# Nanobody recognition of ribosomal protein bS6

The target was small ribosomal subunit protein bS6 from Chlamydiota, or possibly one domain of it.

Target sequence: MKKKTGQLYEGAYVFSVTLSEDARRKALEKVTSGITNYGGEVLKIHDQGRKKLAYTIRGAREGYYYFIYFTVAPEAIAELWREYHLNEDLLRFMTLKASAVKEVLEFATLPE

Starting nanobody, numbered sequentially along the chain: EVQLVESGGGLVQAGGSLRLSCVASGINVRYGNLAWYRQPPGNERDWVATIQGLMTAPADSVKGRFTVSRDNAKNTLYLQMNSLEPEDTATYYCWDFDNRIWGQGTLVTVSS

This is the structural model for those sequences.
């Protein structure tokens, strides 16, 4: 049986605040193009803006956050992660299996 | 001062098994985006497997034979290698994506 649709994922992507707006757009396009190049489909992108990191990463305390809902064959995750490892613009990424596309993201506020 | 220290390498017969350890300091393995790479003699460093959150992704060449895992209490990443072949001979490195930090490596030699 040939599967065309893949598993649904939620990807979190964090870019350096030192990137210009144009460089950030290009970095995001590289991520989304990677997904489609492996036969996946980008379903929703949530631009969450500039947020504090949970901990310092390479000296950075903040980053630009994007959450992307996409589908891709599960075997493509390894190839995507391999490409992300070579991506100097990514501060951090996280991939989670998802059961549904969230049209509105709500984040818990960190307690004082 | 992120530091990764690999251990557990050695000489093993083909068909055998070996478990590598990577003890981390300066980061929390629970939240890390961590990977194993290997460098065969005279060759470039190749990706082996990545672990992030609840997801793992092995390279095709080791799928089904190698398993990456972690012990959060010991802040340690593991690579379980089974059904070893002479072509698995390499120096194995632990790598932290967020900080772009490598360990010093541990040598695995698989004899025929």
């Amino acid at each position: 049986m040939k599967k065309k649709t893949g598993q649904l994922y939620e990807g979190a992507y964090v870019f350096s605040v030192t990137l210009s707006e144009d460089a950030r757009r290009k970095a995001l396009e590289k991520v989304t193009s990677g997904i489609t190049n492996y036969g996946g489909e980008v379903l929703k992108i949530h631009d969450q803006g500039r947020k504090k990191l949970a901990y310092t990463i390479r000296g950075a305390r903040e980053g630009y956050y994007y959450f992307i809902y996409f589908t891709v064959a599960p075997e493509a995750i390894a190839e995507l992660w391999r490409e992300y490892h070579l991506n100097e613009d990514l501060l951090r990424f996280m991939t989670l299996k998802a059961s549904a596309v969230k049209e509105v993201l709500e984040f818990a506020t960190l307690p004082e | 001062e992120v530091q990764l220290v690999e251990s557990g390498g050695g000489l093993v017969q083909a068909g055998g098994s070996l478990r590598l350890s990577c003890v981390a300091s300066g980061i929390n393995v629970r939240y890390g985006n961590l990977a194993w790479y290997r460098q065969p003699p005279g060759n470039e460093r190749d990706w082996v497997a990545t672990i992030q959150g609840l997801m793992t992704a092995p390279a095709d060449s080791v799928k089904g034979r190698f398993t990456v895992s972690r012990d959060n209490a010991k802040n340690t990443l593991y690579l379980q290698m089974n059904s070893l072949e002479p072509e698995d001979t390499a120096t194995y490195y632990c790598w932290d994506f967020d900080n772009r930090i490598w360990g010093q490596g541990t040598l695995v030699t698989v004899s025929s």

All structures and outcomes described here were predicted by computation, and none was verified in the laboratory.

## 1. Y31Q, F97H and R100I

With Y31Q in CDR1 and F97H and R100I in CDR3, the binder was predicted to bind far worse than the starting design, which remained the current lead. Binder Y31 had made a backbone hydrogen bond to target R92, while F97 had packed against target H85, L90, R92 and F93. Binder R100 had hydrogen-bonded to the backbone of target N87 and L90 and rested against the like-charged target R58. The mutant could not be placed reliably on the target, and the loss could not be assigned to any one substitution.

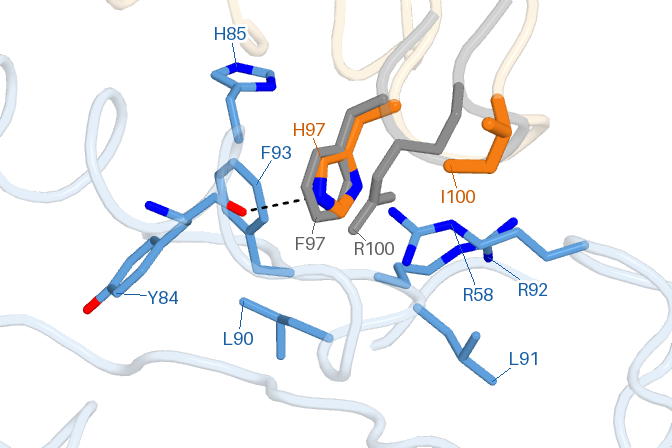
F97H and R100I near target R58, H85, L90, R92 and F93, with old side chains in gray, new ones in orange and target residues in blue. Throughout, dashed lines are the polar contacts of just the one model drawn; the text counts only contacts that most of the models share.

## 2. N33Q

When N33Q was introduced into CDR1, predicted affinity decreased, and the substitution was dropped. Binder N33 had packed against F93 on a target strand, whereas the mutant had no well-defined binding mode. Glutamine retains the amide but adds a methylene group, so the space beside F93 may have been too confined for the longer side chain.

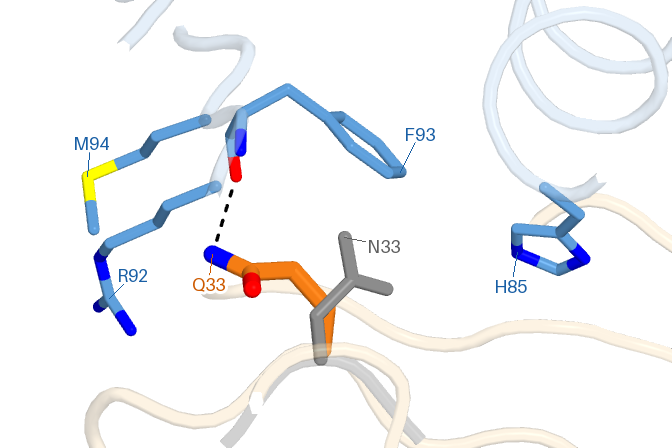
N33Q with target H85, R92, F93 and M94.

## 3. N28T, N33A and G53P

Binding was modelled for N28T and N33A in CDR1 with G53P in CDR2, which together weakened it. Of the original binder residues, only N33 had a steady contact, with target F93. Alanine offers less packing surface and proline restricts the backbone, so either might have contributed. No dependable model of the complex emerged, and the starting design was kept.

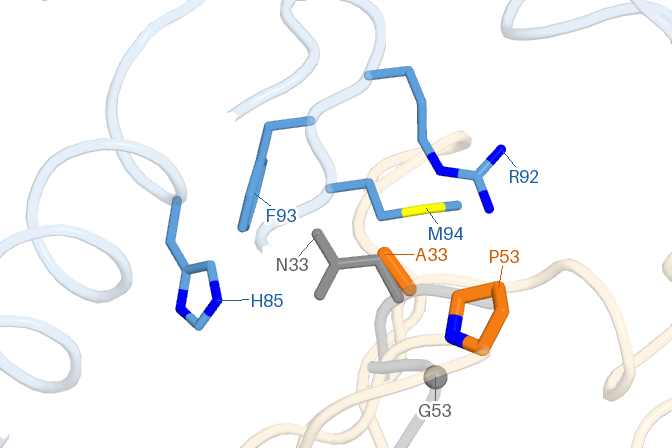
N33A and G53P with target H85, R92, F93 and M94.

## 4. F97L

The predicted affinity conferred by F97L in CDR3 fell far short of that of the current lead. The binder's phenyl ring had lain among target H85, L90, R92 and F93, where a helix, a loop and a strand meet. With leucine, the binder's position became uncertain, and the mutant was set aside. Hydrophobicity alone was apparently insufficient at a site whose rings and arginine suit a flat aromatic partner.

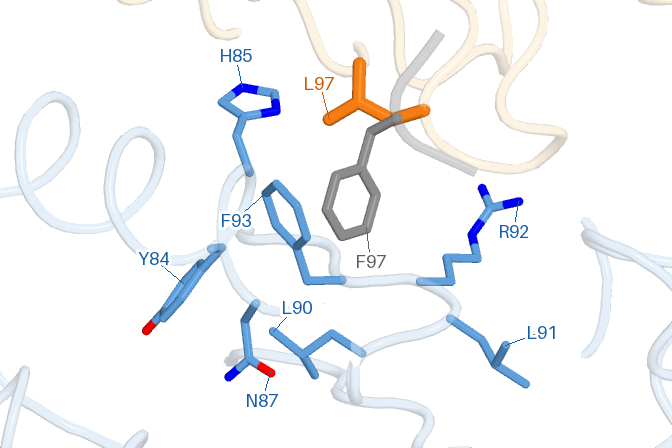
F97L among target Y84, H85, L90, R92 and F93.

## 5. Q52D

With Q52D in CDR2, the binder was expected to bind less well, and the starting design stayed in place. Binder Q52 had packed against target W81, F93 and M94 and hydrogen-bonded to the backbone of F93 and T95. The mutant yielded no reliable complex. A glutamine amide can both donate and accept hydrogen bonds along a strand edge. Aspartate is shorter, ordinarily cannot donate, and probably brought an unwelcome charge to this nonpolar patch.

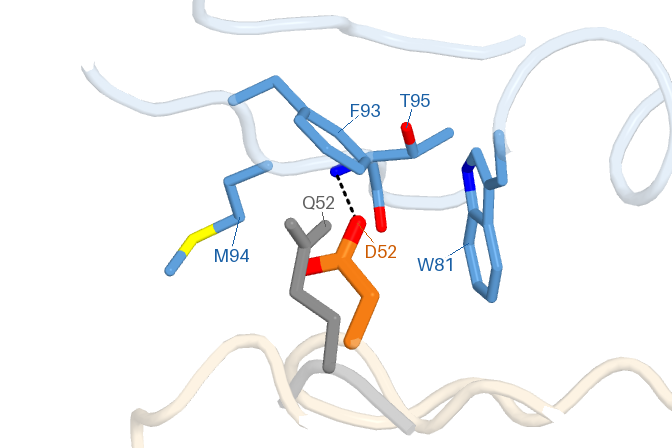
Q52D with target W81, F93, M94 and T95.

## 6. P58Y

On introducing P58Y into CDR2, predicted affinity increased, and this mutant became the current lead. Both proline and tyrosine only grazed A78 on the target helix, so the contacts did not explain the gain. Removing proline's backbone restraint may have let the neighboring binder residues settle more favorably.

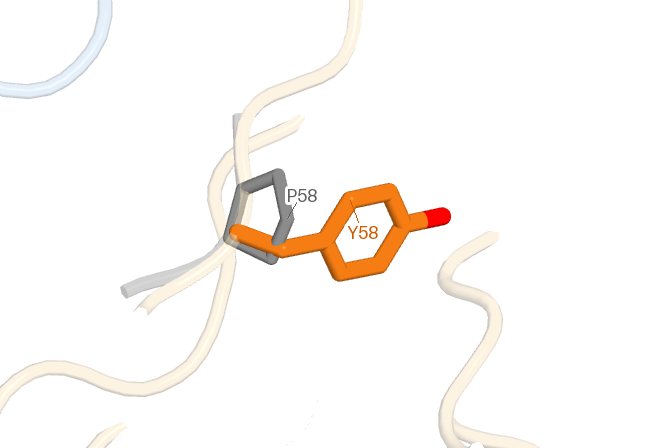
P58Y, with no target residue close enough to be drawn.

## 7. Q52D in the P58Y background

Binding was computed again for Q52D, which this time impaired it severely. In the current lead, binder Q52 still packed against target W81, F93 and M94 and hydrogen-bonded to the backbone of T95. The aspartate mutant again lacked a credible binding mode and was discarded. The result in both backgrounds suggested that this site needed glutamine's reach, its neutral amide, or both.

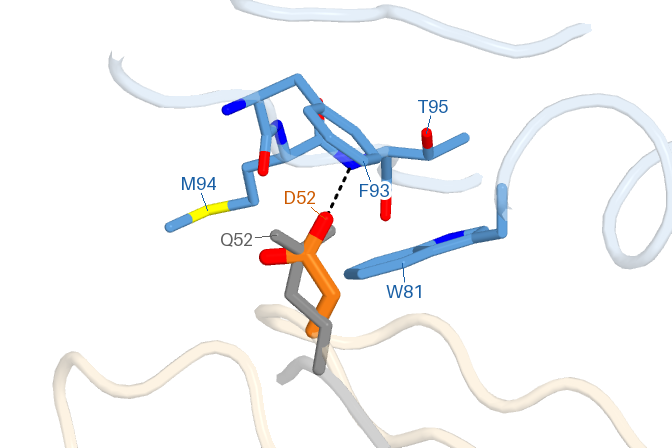
Q52D in the P58Y background, with target W81, F93, M94 and T95.

## 8. F97Y

The modelled affinity conferred by F97Y trailed that of the current lead, so phenylalanine was retained. Tyrosine preserved the packing on target H85, R92 and F93, exchanged packing on L90 for L91, and hydrogen-bonded to the L90 backbone. Elsewhere, binder R100 gained a hydrogen bond to the target L91 backbone and moved away from the charge of target R58, but binder D98 lost its hydrogen bond to target Y55. Accommodating the hydroxyl seemed to shift CDR3 at a cost that the new bonds did not repay.

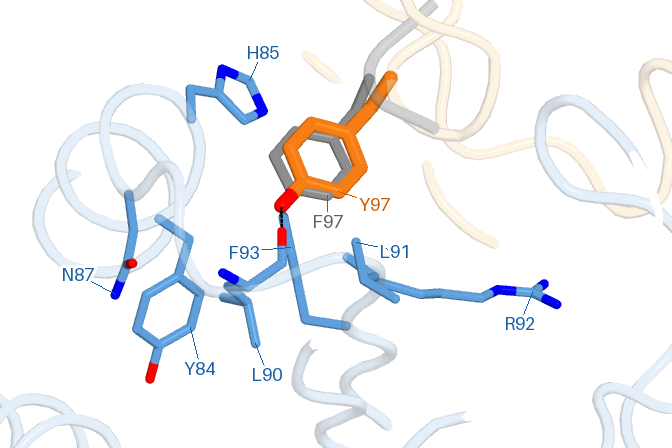
F97Y among target H85, L90, L91, R92 and F93.

## 9. T50I, D98N and N99S

With T50I in CDR2 and D98N and N99S in CDR3, the binder was predicted to bind worse, and none was carried forward. Binder I50 added packing on target H85 to threonine's contact with W81. Binder N98 still touched target R92 but lacked the hydrogen bond to Y55, while S99 gave up a marginal contact with target T56 and R58. Binder R100 also withdrew from target R58. Removing a negative charge beside an arginine was a plausible cost, although the mutant did not isolate it.

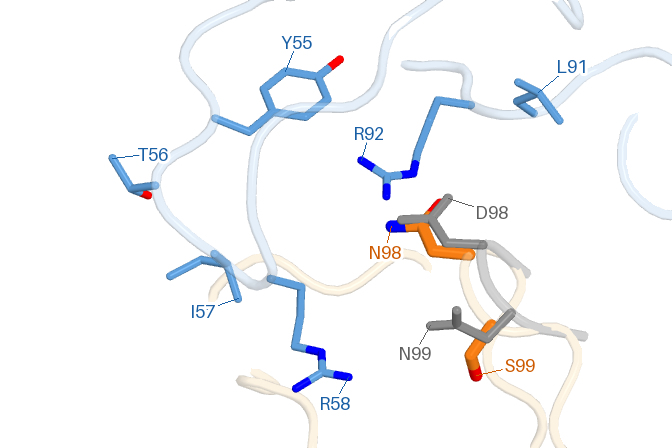
D98N and N99S with target Y55, T56, I57, R58 and R92.

## 10. Y58R, F97W and D98E

When Y58R in CDR2 was combined with F97W and D98E in CDR3, computed affinity declined, leaving the current lead unchanged. At binder position 58, arginine brushed target A78 as tyrosine had. Binder W97 kept the phenylalanine's contacts, reached target L91 and hydrogen-bonded to the H85 backbone. Binder E98 formed a salt bridge with target R92 but lacked aspartate's bond to Y55.

Meanwhile, binder framework residue Y37 lost its hydrogen bond to target H85, and binder R100 lost contact with target R58. The bulky indole may have displaced its neighbors, but the effects of the substitutions could not be separated.

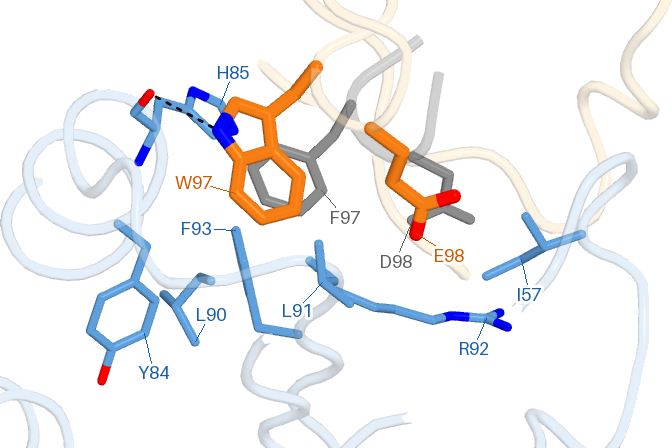
F97W and D98E with target I57, H85, L90, L91, R92 and F93.

## 11. F97R

Binding was modelled for F97R, which greatly weakened it, and the mutant was not retained. The binder ring that had packed on target H85, L90, R92 and F93 gave way to a flexible, positively charged chain, and no convincing complex was found. Loss of aromatic packing, perhaps compounded by repulsion from target R92, was the likely cause.

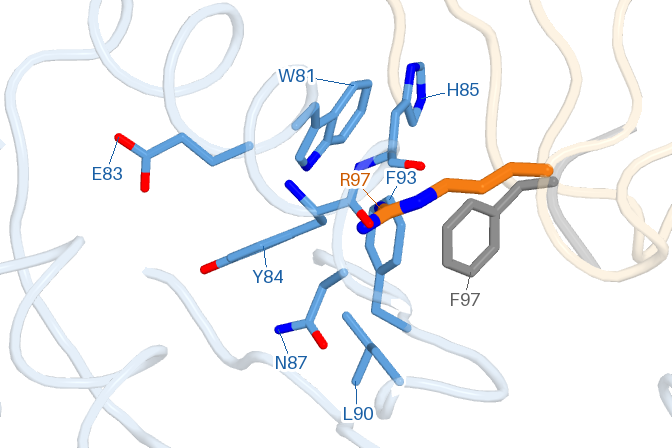
F97R laid onto the earlier design's pose, with target Y84, H85, N87, L90 and F93.

## 12. N33Q, Q52D and G53P

The expected affinity conferred by N33Q in CDR1 with Q52D and G53P in CDR2 lay far below that of the current lead, which was kept. Binder N33 and Q52 had both packed on target F93, and Q52 had also engaged W81, M94 and the T95 backbone. Binder G53 had no steady contact. The mutant's placement was unresolved. N33Q and Q52D had each been unfavorable alone, so the result said little about proline.

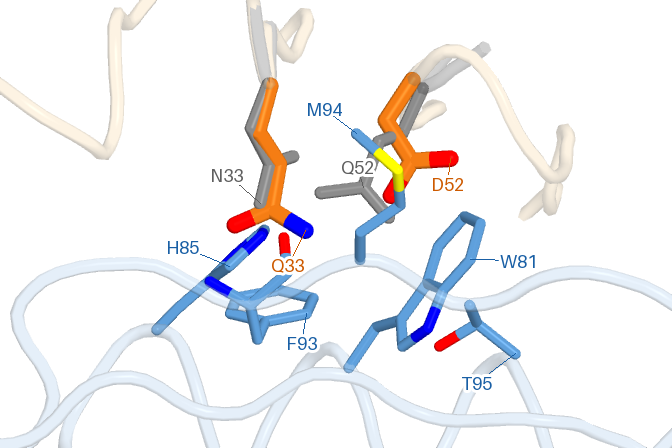
Q52D and N33Q laid onto the earlier design's pose, with target W81, H85, F93, M94 and T95.

## 13. T50I

With T50I alone, the binder was predicted to bind less tightly, and threonine was kept. Binder T50 had packed on W81 of the target helix, and isoleucine touched both W81 and H85. The additional contact therefore brought no net benefit. Both side chains are beta-branched, but isoleucine is larger and has no hydroxyl, which may have suited the polar histidine less well.

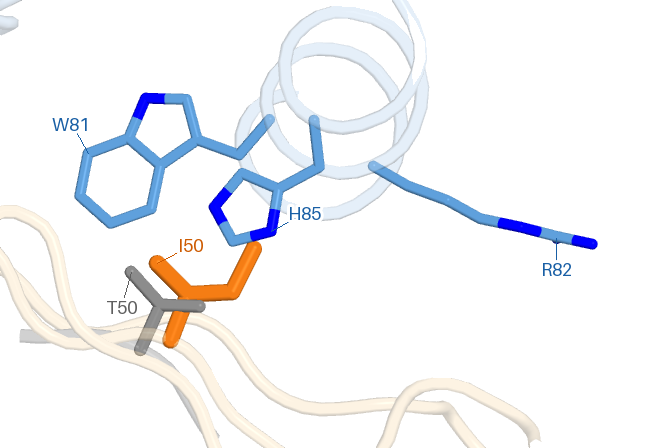
T50I with target W81, R82 and H85.

## 14. T56L

On introducing T56L into CDR2, predicted affinity fell sharply, and the substitution was rejected. Both threonine and leucine made only glancing contact with target W81, although binder D98, over in CDR3, lost its hydrogen bond to target Y55. The local contacts did not account for so large a decline, which may have reflected a change in loop shape or binder orientation.

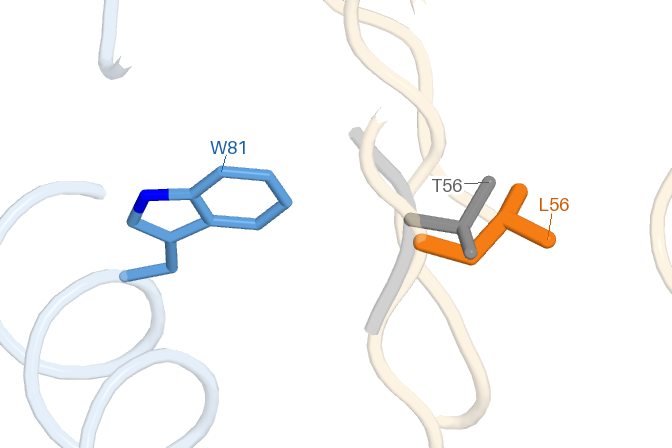
T56L beside target W81.

## 15. N33T

Binding was computed for N33T in CDR1, which improved it, and the mutant became the current lead, carrying N33T and P58Y. Threonine packed on target F93 as asparagine had, and binder T50 gained a hydrogen bond to target H85. A compact, branched side chain may have seated this face of the binder better. That reading agreed with the unfavorable result for the longer glutamine.

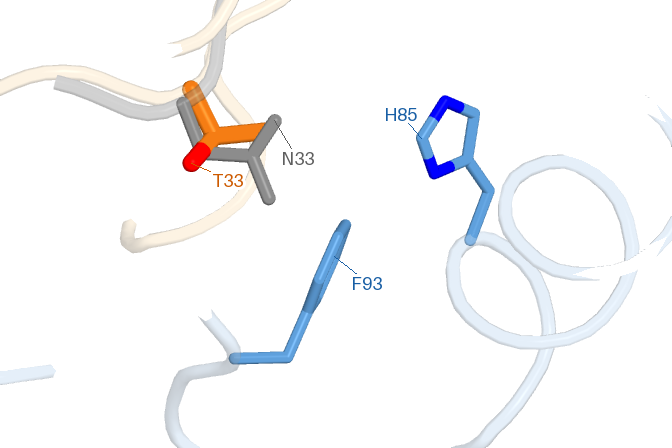
N33T with target H85 and F93.

## 16. Q52M, Y58L and R100Y

The predicted affinity conferred by Q52M and Y58L in CDR2 with R100Y in CDR3 was far lower than that of the current lead, and all were dropped. Binder Q52 had packed on target W81, F93 and M94 and bonded to the backbone of F93 and T95, while Y58 had merely skimmed target A78. Binder R100 had lain against target R58 and bonded to the backbone of N87 and L90.

The mutant could not be positioned with any certainty. Methionine lacks the amide and tyrosine the guanidinium, so lost hydrogen bonds to the target backbone were a plausible but unproven explanation.

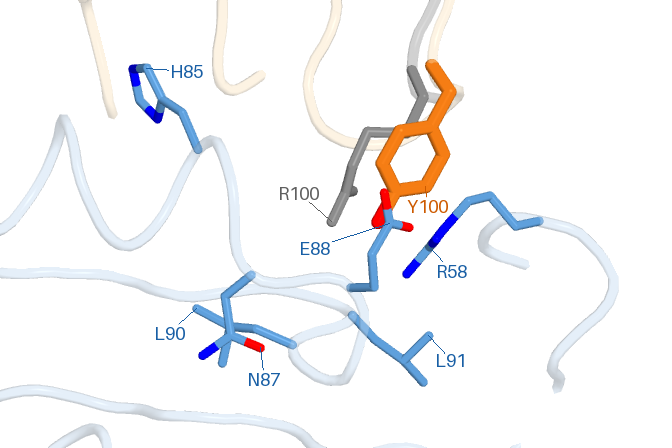
R100Y laid onto the earlier design's pose, with target R58, H85, N87, E88, L90 and L91.

## 17. Y31L, G32A and D98E

With Y31L and G32A in CDR1 and D98E in CDR3, the binder was predicted to bind better, and the mutant became the current lead. At binder position 31, a backbone hydrogen bond to target R92 gave way to a light touch, and position 32 had no steady contact before or after. Binder D98 had packed on target I57 and formed a salt bridge with R92. Glutamate kept both interactions, added packing on target Y55 and R92, hydrogen-bonded to Y55 and made a backbone hydrogen bond to target R58.

Its extra length plausibly helped it span the target loop and strand. D98E was never tested alone, however, and had also appeared in the unfavorable mutant 10, so the credit belonged to the combination.

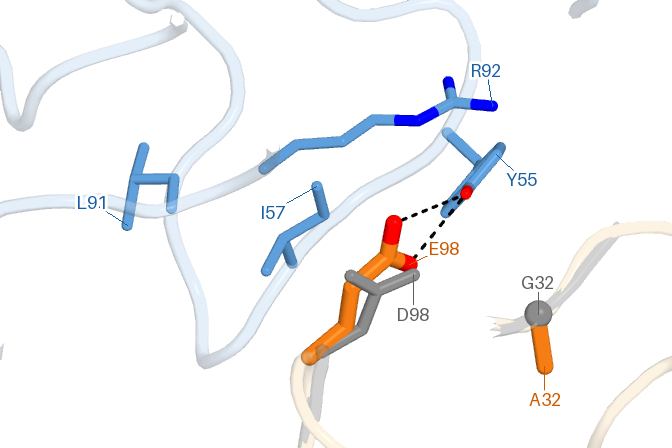
D98E and G32A with target Y55, I57, L91 and R92.

## What the predictions favored against bS6

The best design overall was mutant 17, which carried Y31L, G32A, N33T, P58Y and D98E. Its predicted binding was far better than that of the starting design, although its interface was modelled with only moderate confidence.

Final sequence: EVQLVESGGGLVQAGGSLRLSCVASGINVRLATLAWYRQPPGNERDWVATIQGLMTAYADSVKGRFTVSRDNAKNTLYLQMNSLEPEDTATYYCWDFENRIWGQGTLVTVSS

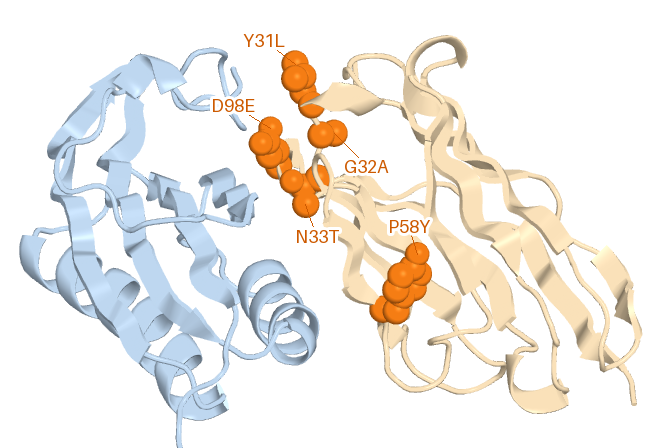
The whole final complex, with the target in pale blue, the binder in pale orange and side chains that differ from the start as orange spheres.

The predictions favored a binder that covered the target helix around W81 and H85 together with the adjoining strand around R92 and F93. Binder position 97 was best served by phenylalanine, with tyrosine less suitable and leucine or arginine much less so. Position 52 favored glutamine, whose neutral amide bonded to the strand backbone. Threonine suited position 33 against target F93, position 50 against target W81 and H85, and the peripheral position 56. At position 58, tyrosine was preferred to proline despite scant contact.

The best design also placed an acidic side chain at binder position 98 against target R92, and retained R100 for hydrogen bonds to the target backbone, though neither position was varied alone. Binder W47, M55, A57 and W95 supplied nonpolar packing along the target helix and were never substituted. The like charges of binder D60 near target E79, and of binder R100 near target R58, remained unresolved.

The models argued against aspartate at binder position 52, against glutamine at 33, and against larger hydrophobic side chains at 50 or 56. They also cautioned against judging a substitution by its new contacts, since several mutants that gained packing or hydrogen bonds were nevertheless predicted to bind worse.